Interviewer: The target is muconolactone delta-isomerase from Actinoplanes: MYFHVTAALADPASMRTVDAAGPSWRELQDERVIINAWRRADGQAFYLIVEAGDDGEAQRSMSRLPWVLDGRVTLSMVAVDPI

The starting minibinder is: SSEELRELVRELKRSGISPIRAINRILAKSFLEGADIDELVRALAEYLGSLSEEEAERMLEQIRRQFRNYGIKGWEENRRRIEEYVREVRRRLA

Modelled complex:
């Protein structure tokens, strides 16, 4: 299944708290869990396309990211289909 | 494990970070460690018991949204359990 994931900064004043580069990010890309990602133009969120079996698996995978585990973002997920 | 989740809550109470960030850390840790719903509910309640009643109510609404975001069912039952445990936590601190 594919999920559209929004990772919004929990503290809007902390623009610098999310780093898309790092070992966990690269592992998730290599595993084909993170399919694609965009930074919202105002810098307040990332949008990701994530592949996982269900919502719980997607959340567990996202929790491997240091900035998710550290609570810097609030996640929301919605199942999506490719067109 | 539940022991690691309890340790995290103790740290969060001391840390002074925002309640929203603390809730996000508890949720992410519980998912990473595979905590069951009872372990999660008890951890949330232990943290909420350290907040004022007004702050705890605002955080309960945030937790409700996160339960929906993560597909966790049974919000009304789990909210009642959280509130019961919060009362127990506050009695210990009285």
């Amino acid at each position: 299944m594919y999920f559209h994931v929004t990772a919004a900064l929990a503290d809007p004043a902390s623009m610098r708290t999310v780093d898309a580069a790092g070992p966990s990010w690269r592992e998730l890309q290599d595993e084909r869990v993170i399919i694609n990602a965009w930074r919202r133009a105002d810098g307040q969120a990332f949008y990701l396309i994530v592949e996982a079996g269900d919502d719980g698996e997607a959340q567990r995978s996202m929790s491997r990211l240091p900035w998710v585990l550290d609570g810097r973002v609030t996640l929301s997920m919605v199942a999506v289909d490719p067109i | 494990s539940s022991e690691e989740l309890r340790e995290l809550v103790r740290e969060l109470k001391r840390s002074g970070i925002s309640p929203i960030r603390a809730i996000n850390r508890i949720l992410a840790k519980s998912f990473l460690e595979g905590a069951d719903i009872d372990e999660l509910v008890r951890a949330l309640a232990e943290y909420l018991g350290s907040l004022s009643e007004e702050e705890a109510e605002r955080m309960l609404e945030q937790i409700r949204r996160q339960f929906r975001n993560y597909g966790i069912k049974g919000w009304e039952e789990n909210r009642r359990r959280i509130e019961e445990y919060v009362r127990e936590v506050r009695r210990r601190l009285a």

Designer: Every structure and binding effect here is a computed prediction, not a measurement.

Interviewer: The first step is I20V/G34E. Binder I20 grazes target A10 and T74, while G34, in a loop, has no steady partner. Is your verdict a help, a hindrance or neither?

Designer: Neither, as predicted, so the starting design remains the running best. V20 grazes only A10, and E34 rests against target R60, but binder R25 loses its salt bridge to target D70. Gain and loss may cancel.

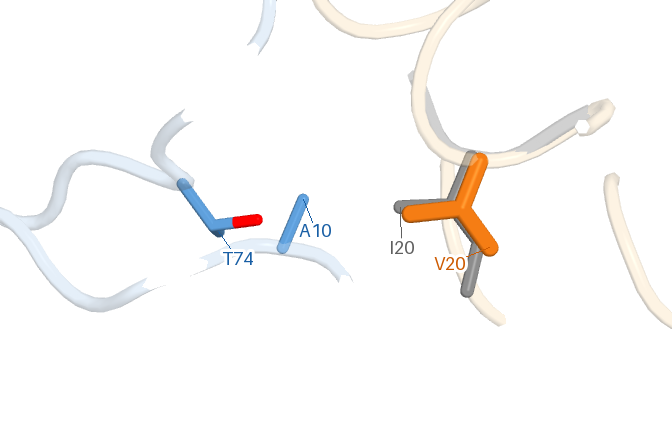
I20V beside target A10 and T74, with the old side chain gray, the new one orange and target residues blue. The close-ups each come from a single predicted structure, whose polar contacts are dashed; the text counts only contacts that most of the models share.

Interviewer: In the binder's second helix, K29 lies against target L69 and F31 against Q59. Does K29E/F31M hold on more tightly?

Designer: Seemingly not; the predicted grip is far weaker, with no reliable placement. Glutamate may sit poorly near the target's greasy L69 and acidic D70, or flexible methionine may be a poor stand-in for the ring.

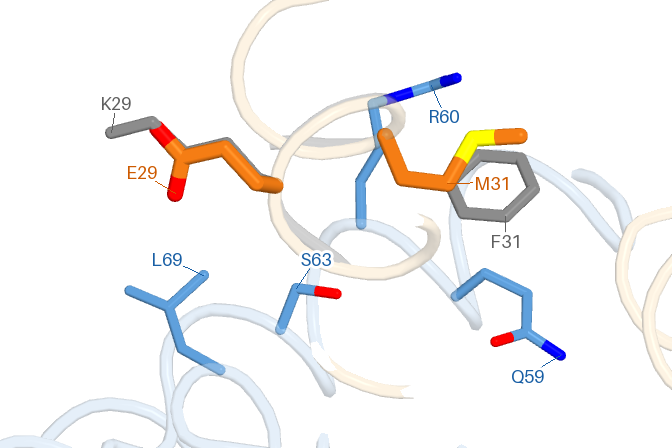
K29E/F31M with target Q59, R60, S63 and L69.

Interviewer: Binder K13 has no lasting target contact, and Y70, in the fourth helix, leans on target Q59. Is K13I/Y70D tolerated without loss of affinity?

Designer: No, predicted affinity drops sharply, and the binding position becomes uncertain. Aspartate could be costly to bury where a ring sat, though K13I might also contribute.

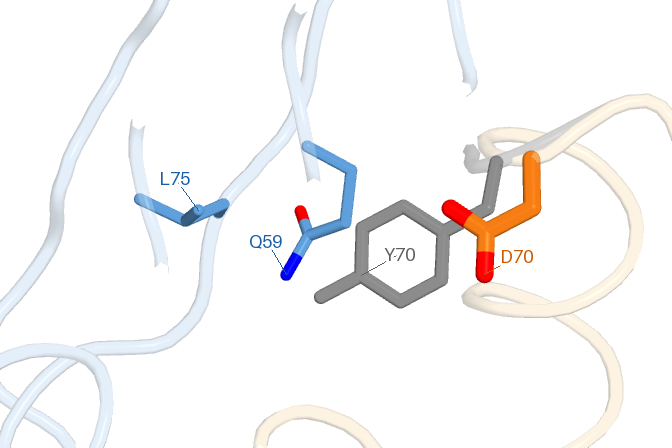
Y70D laid onto the earlier design's pose, near target Q59 and L75.

Interviewer: Binder F31 meets target Q59, and its neighbor L32 covers S63 and L69. Which way does F31Y/L32I push binding?

Designer: Steeply downward in the prediction, leaving no trustworthy pose. Both substitutions look mild, but an added hydroxyl or a branch nearer the backbone could upset a close fit.

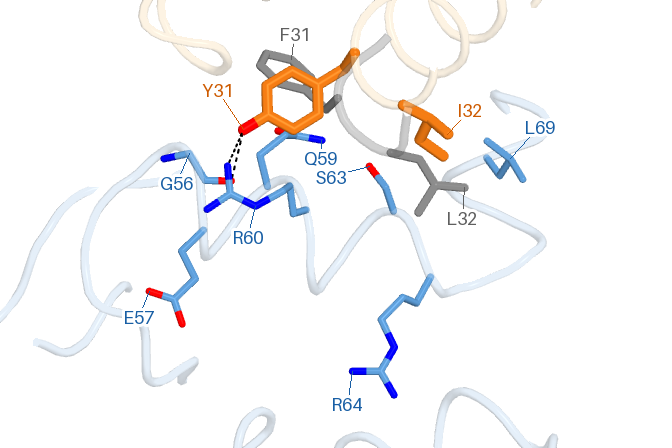
F31Y/L32I with target Q59, R60, S63, R64 and L69.

Interviewer: Binder N24 hydrogen-bonds to target T74 and the backbone of G71 and V73, and F31 rests on Q59. Does N24Q/F31Y leave binding unchanged?

Designer: No, predicted binding falls a long way, and no convincing complex emerges. Glutamine's extra carbon may carry the amide past its partners. F31Y appears in both this loss and the previous one, however, and could explain either.

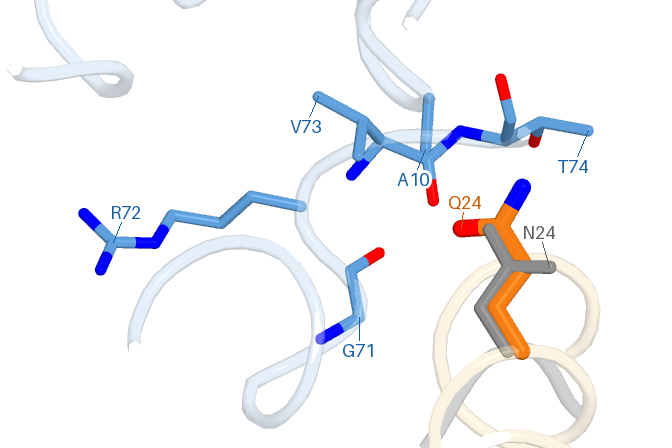
N24Q laid onto the earlier design's pose, beside target G71, V73 and T74.

Interviewer: Binder R21 forms a salt bridge with target D70 and a hydrogen bond to its backbone. A28 nestles against target V68 and L69, with a backbone hydrogen bond to S63. True or false: R21L/A28Y binds less tightly than the running best.

Designer: True, by the prediction. Y28 reaches target L75 and bonds to the backbone of V73 and L75, and binder Y70 also bonds to L75's backbone. But L21 only skims the surface, and both R21's and R25's salt bridges to D70 are gone. The new contacts apparently cannot make up for the lost ones.

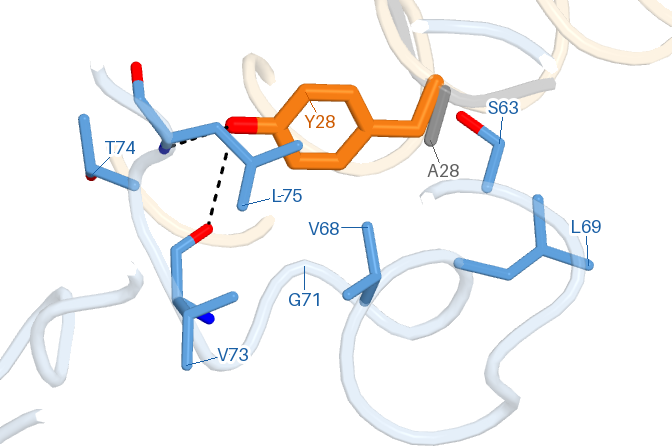
A28Y among target V68, L69, V73 and L75.

Interviewer: Binder Q66 brushes target T74 and L75, and Y70 sits against Q59. Does Q66Y/Y70S help, hinder or do neither?

Designer: Neither, really; predicted binding is similar, and the starting design stays. S70 makes only glancing contact, while Y66 hydrogen-bonds to target Q59 and lies against it and L75. A ring one helical turn away may be taking over the old ring's job.

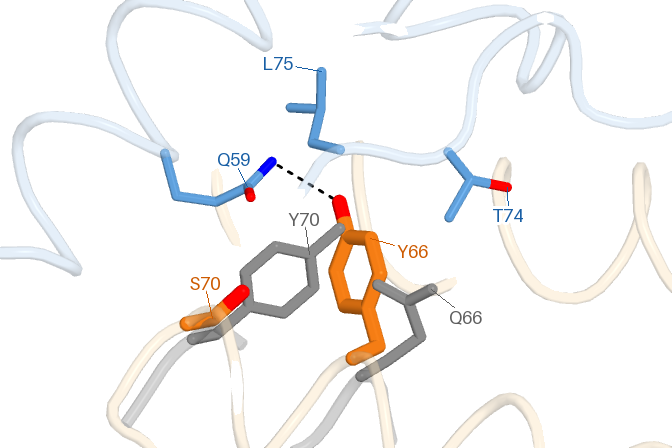
Q66Y/Y70S with target Q59, T74 and L75.

Interviewer: R21Y/A28H replaces the binder arginine paired with target D70 and the alanine against V68 and L69. Is the grip any tighter?

Designer: Seemingly not; it is predicted to loosen greatly, with no dependable pose. As with R21L/A28Y, the salt-bridging arginine goes and a small residue becomes bulky, and either could be responsible.

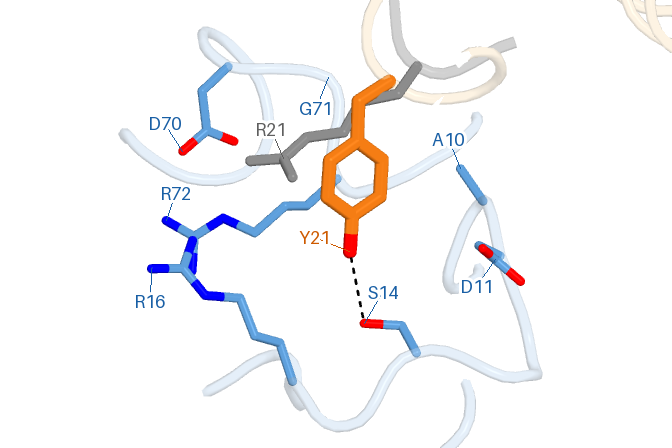
R21Y near target D70, G71 and R72.

Interviewer: Binder R65 has no steady partner on the target, while Y70 touches Q59. Is R65E/Y70I tolerated?

Designer: Yes, and predicted affinity even improves greatly, making this the running best. I70 fits against both Q59 and L75 of the target. Binder N69 trades its bond to L75's backbone for a backbone-to-backbone bond with M77, and F31 gains a backbone bond to target R60. A compact hydrophobic residue may let the helix seat better. E65 still has no steady contact, but its charge could matter, so the credit is shared.

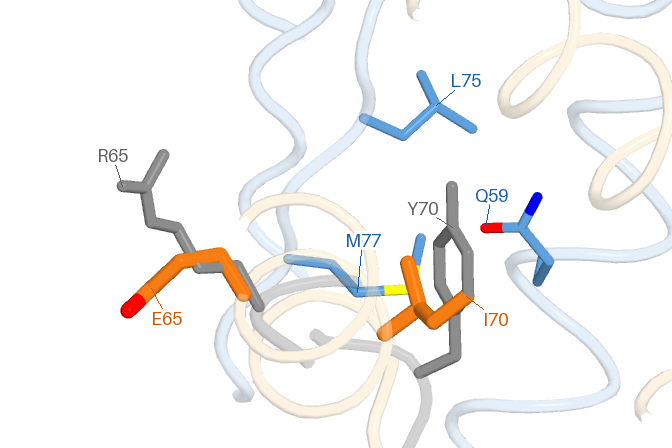
R65E/Y70I with target Q59, L75 and M77.

Interviewer: On that new background, binder R21 still holds target D70, and K29 lies on L69. Where does R21Q/K29L move binding?

Designer: Nowhere much in the prediction, so it is not kept. Q21 gives up the salt bridge but retains the bond to D70's backbone, touching target M15 and G71. L29 still covers L69, suggesting that lysine's carbon chain is what serves there.

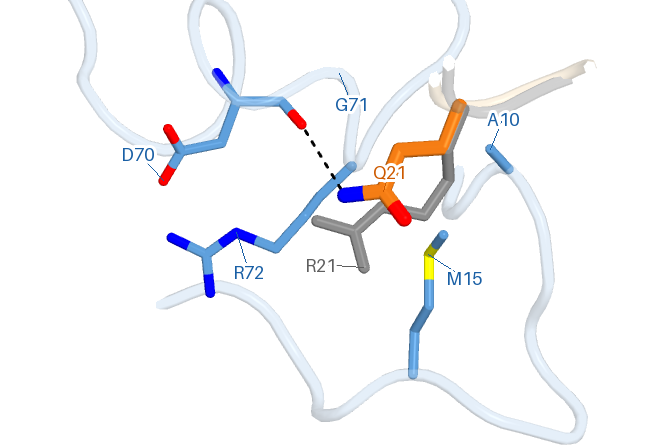
R21Q with target M15, D70 and G71.

Interviewer: R14E/R21Q changes binder R14, which lacks a steady target contact, along with the arginine at target D70. Is binding left unchanged?

Designer: Yes, essentially, as modelled, and the running best stands. E14 finds no partner, and Q21 again bonds to D70's backbone and touches G71. Two such results suggest the salt bridge is dispensable while that hydrogen bond survives.

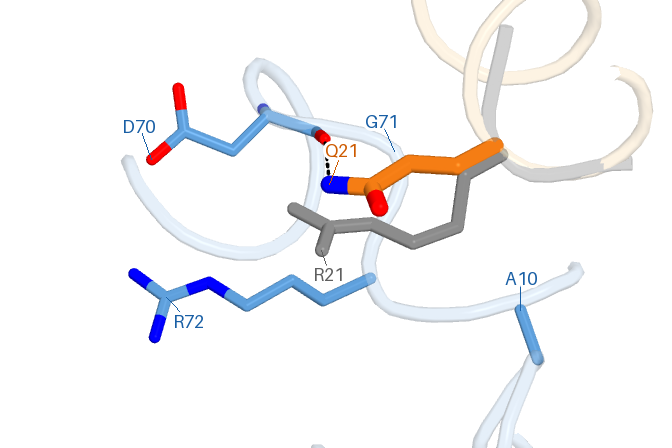
R21Q beside target D70 and G71.

Interviewer: With binder R21 on target D70 and I70 against Q59 and L75, true or false: R21E/I70H binds less tightly than the running best.

Designer: True, and the computed loss is large. E21 abandons D70, perhaps repelled, and pairs with target R16. H70 keeps both neighbors and hydrogen-bonds to Q59, yet binder F31 and L32 lose their contacts with target R60 and R64, respectively. New polar bonds need not pay off if the binder sits less well overall.

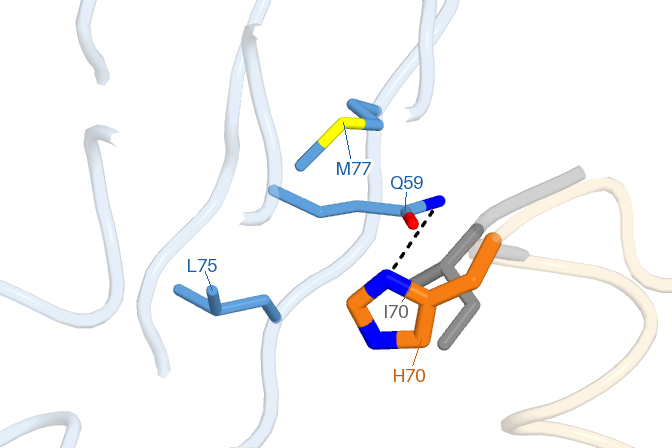
I70H with target Q59, L75 and M77.

Interviewer: Binder I20 lightly touches target A10 and T74, and Q66 does the same with T74 and L75. What is your verdict on I20V/Q66R?

Designer: A predicted hindrance. V20 keeps its faint contacts and R66 settles onto target T74, but binder I70 loses L75. The long arginine may disturb that hydrophobic contact.

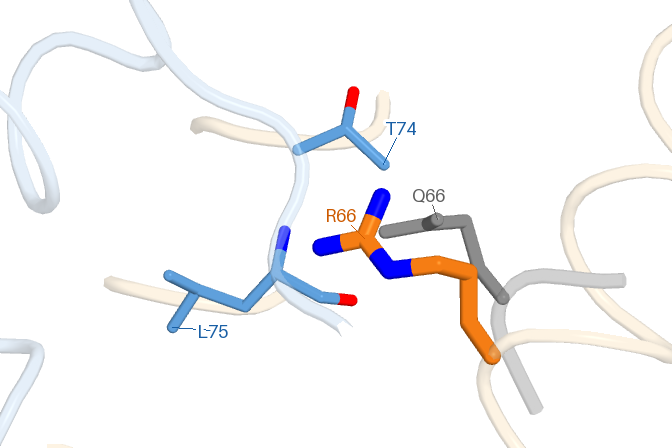
Q66R near target T74 and L75.

Interviewer: R21K/K29R swaps the binder's basic residues at target D70 and L69. Does it hold on more tightly?

Designer: Seemingly not; its modelled hold is much weaker. R29 still lies on L69, but K21 loses both bonds to D70 and merely skirts target A10, D11 and G71. Positive charge alone appears insufficient at 21, although K29R may share the blame.

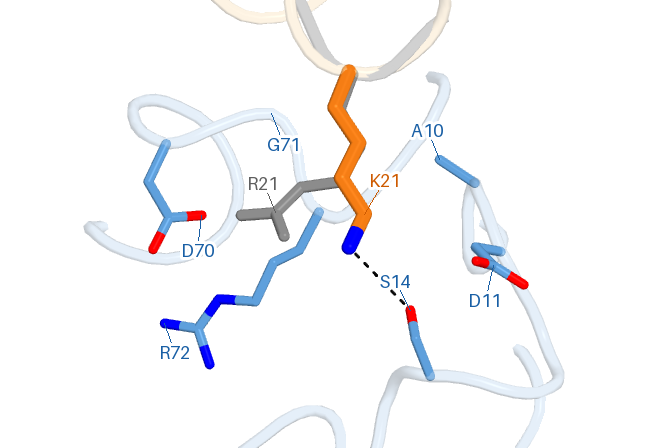
R21K with target A10, D11, D70 and G71.

Interviewer: Binder R21 bonds to target D70, and R25 rests against it. Is R21S/R25K tolerated without losing affinity?

Designer: No, much of the predicted affinity is lost, along with any well-defined pose. Serine is probably too short to reach D70's backbone, and lysine may not reproduce R25's packing.

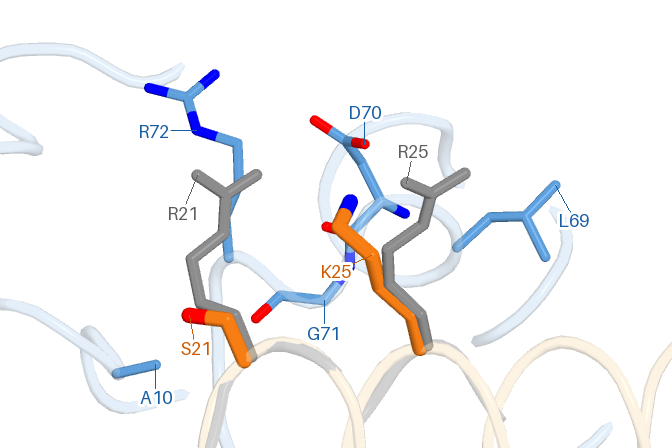
R21S/R25K laid onto the earlier design's pose, near target L69, D70 and G71.

Interviewer: I20V/Q66N shortens two binder residues, I20 grazing target A10 and T74, and Q66 grazing T74 and L75. In which direction does binding go?

Designer: Upward, by the prediction, and this becomes the running best. V20 just reaches A10 and N66 just reaches T74, while binder F31 loses its backbone bond to target R60. Those contacts do not explain the gain. Since I20V/Q66R differs only at 66, asparagine is favored over arginine there, perhaps because it leaves I70 on target L75.

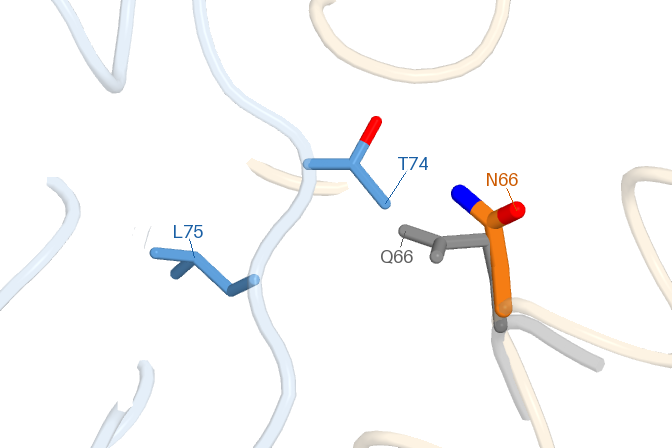
Q66N near target T74 and L75.

Interviewer: Which design is best overall?

Designer: The one carrying I20V/R65E/Q66N/Y70I, with a confidently modelled interface and far better predicted binding than the start: SSEELRELVRELKRSGISPVRAINRILAKSFLEGADIDELVRALAEYLGSLSEEEAERMLEQIRENFRNIGIKGWEENRRRIEEYVREVRRRLA

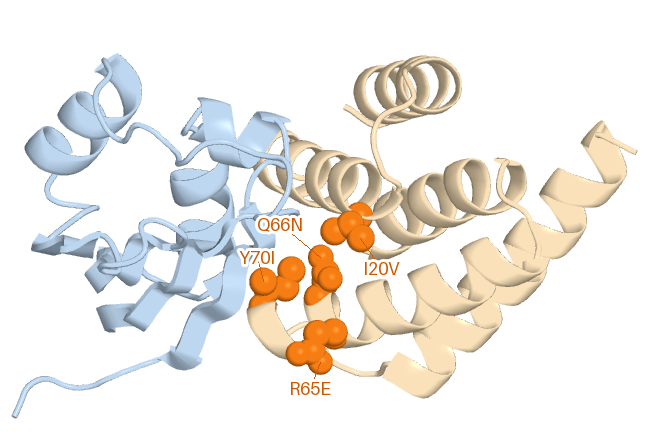
The final complex, target pale blue and binder pale orange, with side chains that differ from the start as orange spheres.

Interviewer: What does this target want from a binder?

Designer: The predictions favor leaving the second helix's contact face largely intact. Binder position 21 suits arginine or glutamine, which can hydrogen-bond to the backbone of target D70, with R25 resting alongside. N24 supplies a short amide for target G71, V73 and T74. Small A28, the carbon chain of lysine or leucine at 29, and L32 cover the patch around target L69, while F31 meets Q59.

On the fourth helix, they favor hydrophobic isoleucine at 70 against target Q59 and L75, N69 bonding backbone to backbone with target M77, and asparagine rather than arginine at 66. V20 and E65 accompany the gains without a clear role of their own.

They disfavor variants with aspartate or histidine at 70, rings at 28, or glutamate at 21 or 29, and even those with cautious swaps at 21, 24, 31 or 32, such as R21K or F31Y. Because every substitution comes paired with another, these single-position preferences remain mostly inferences.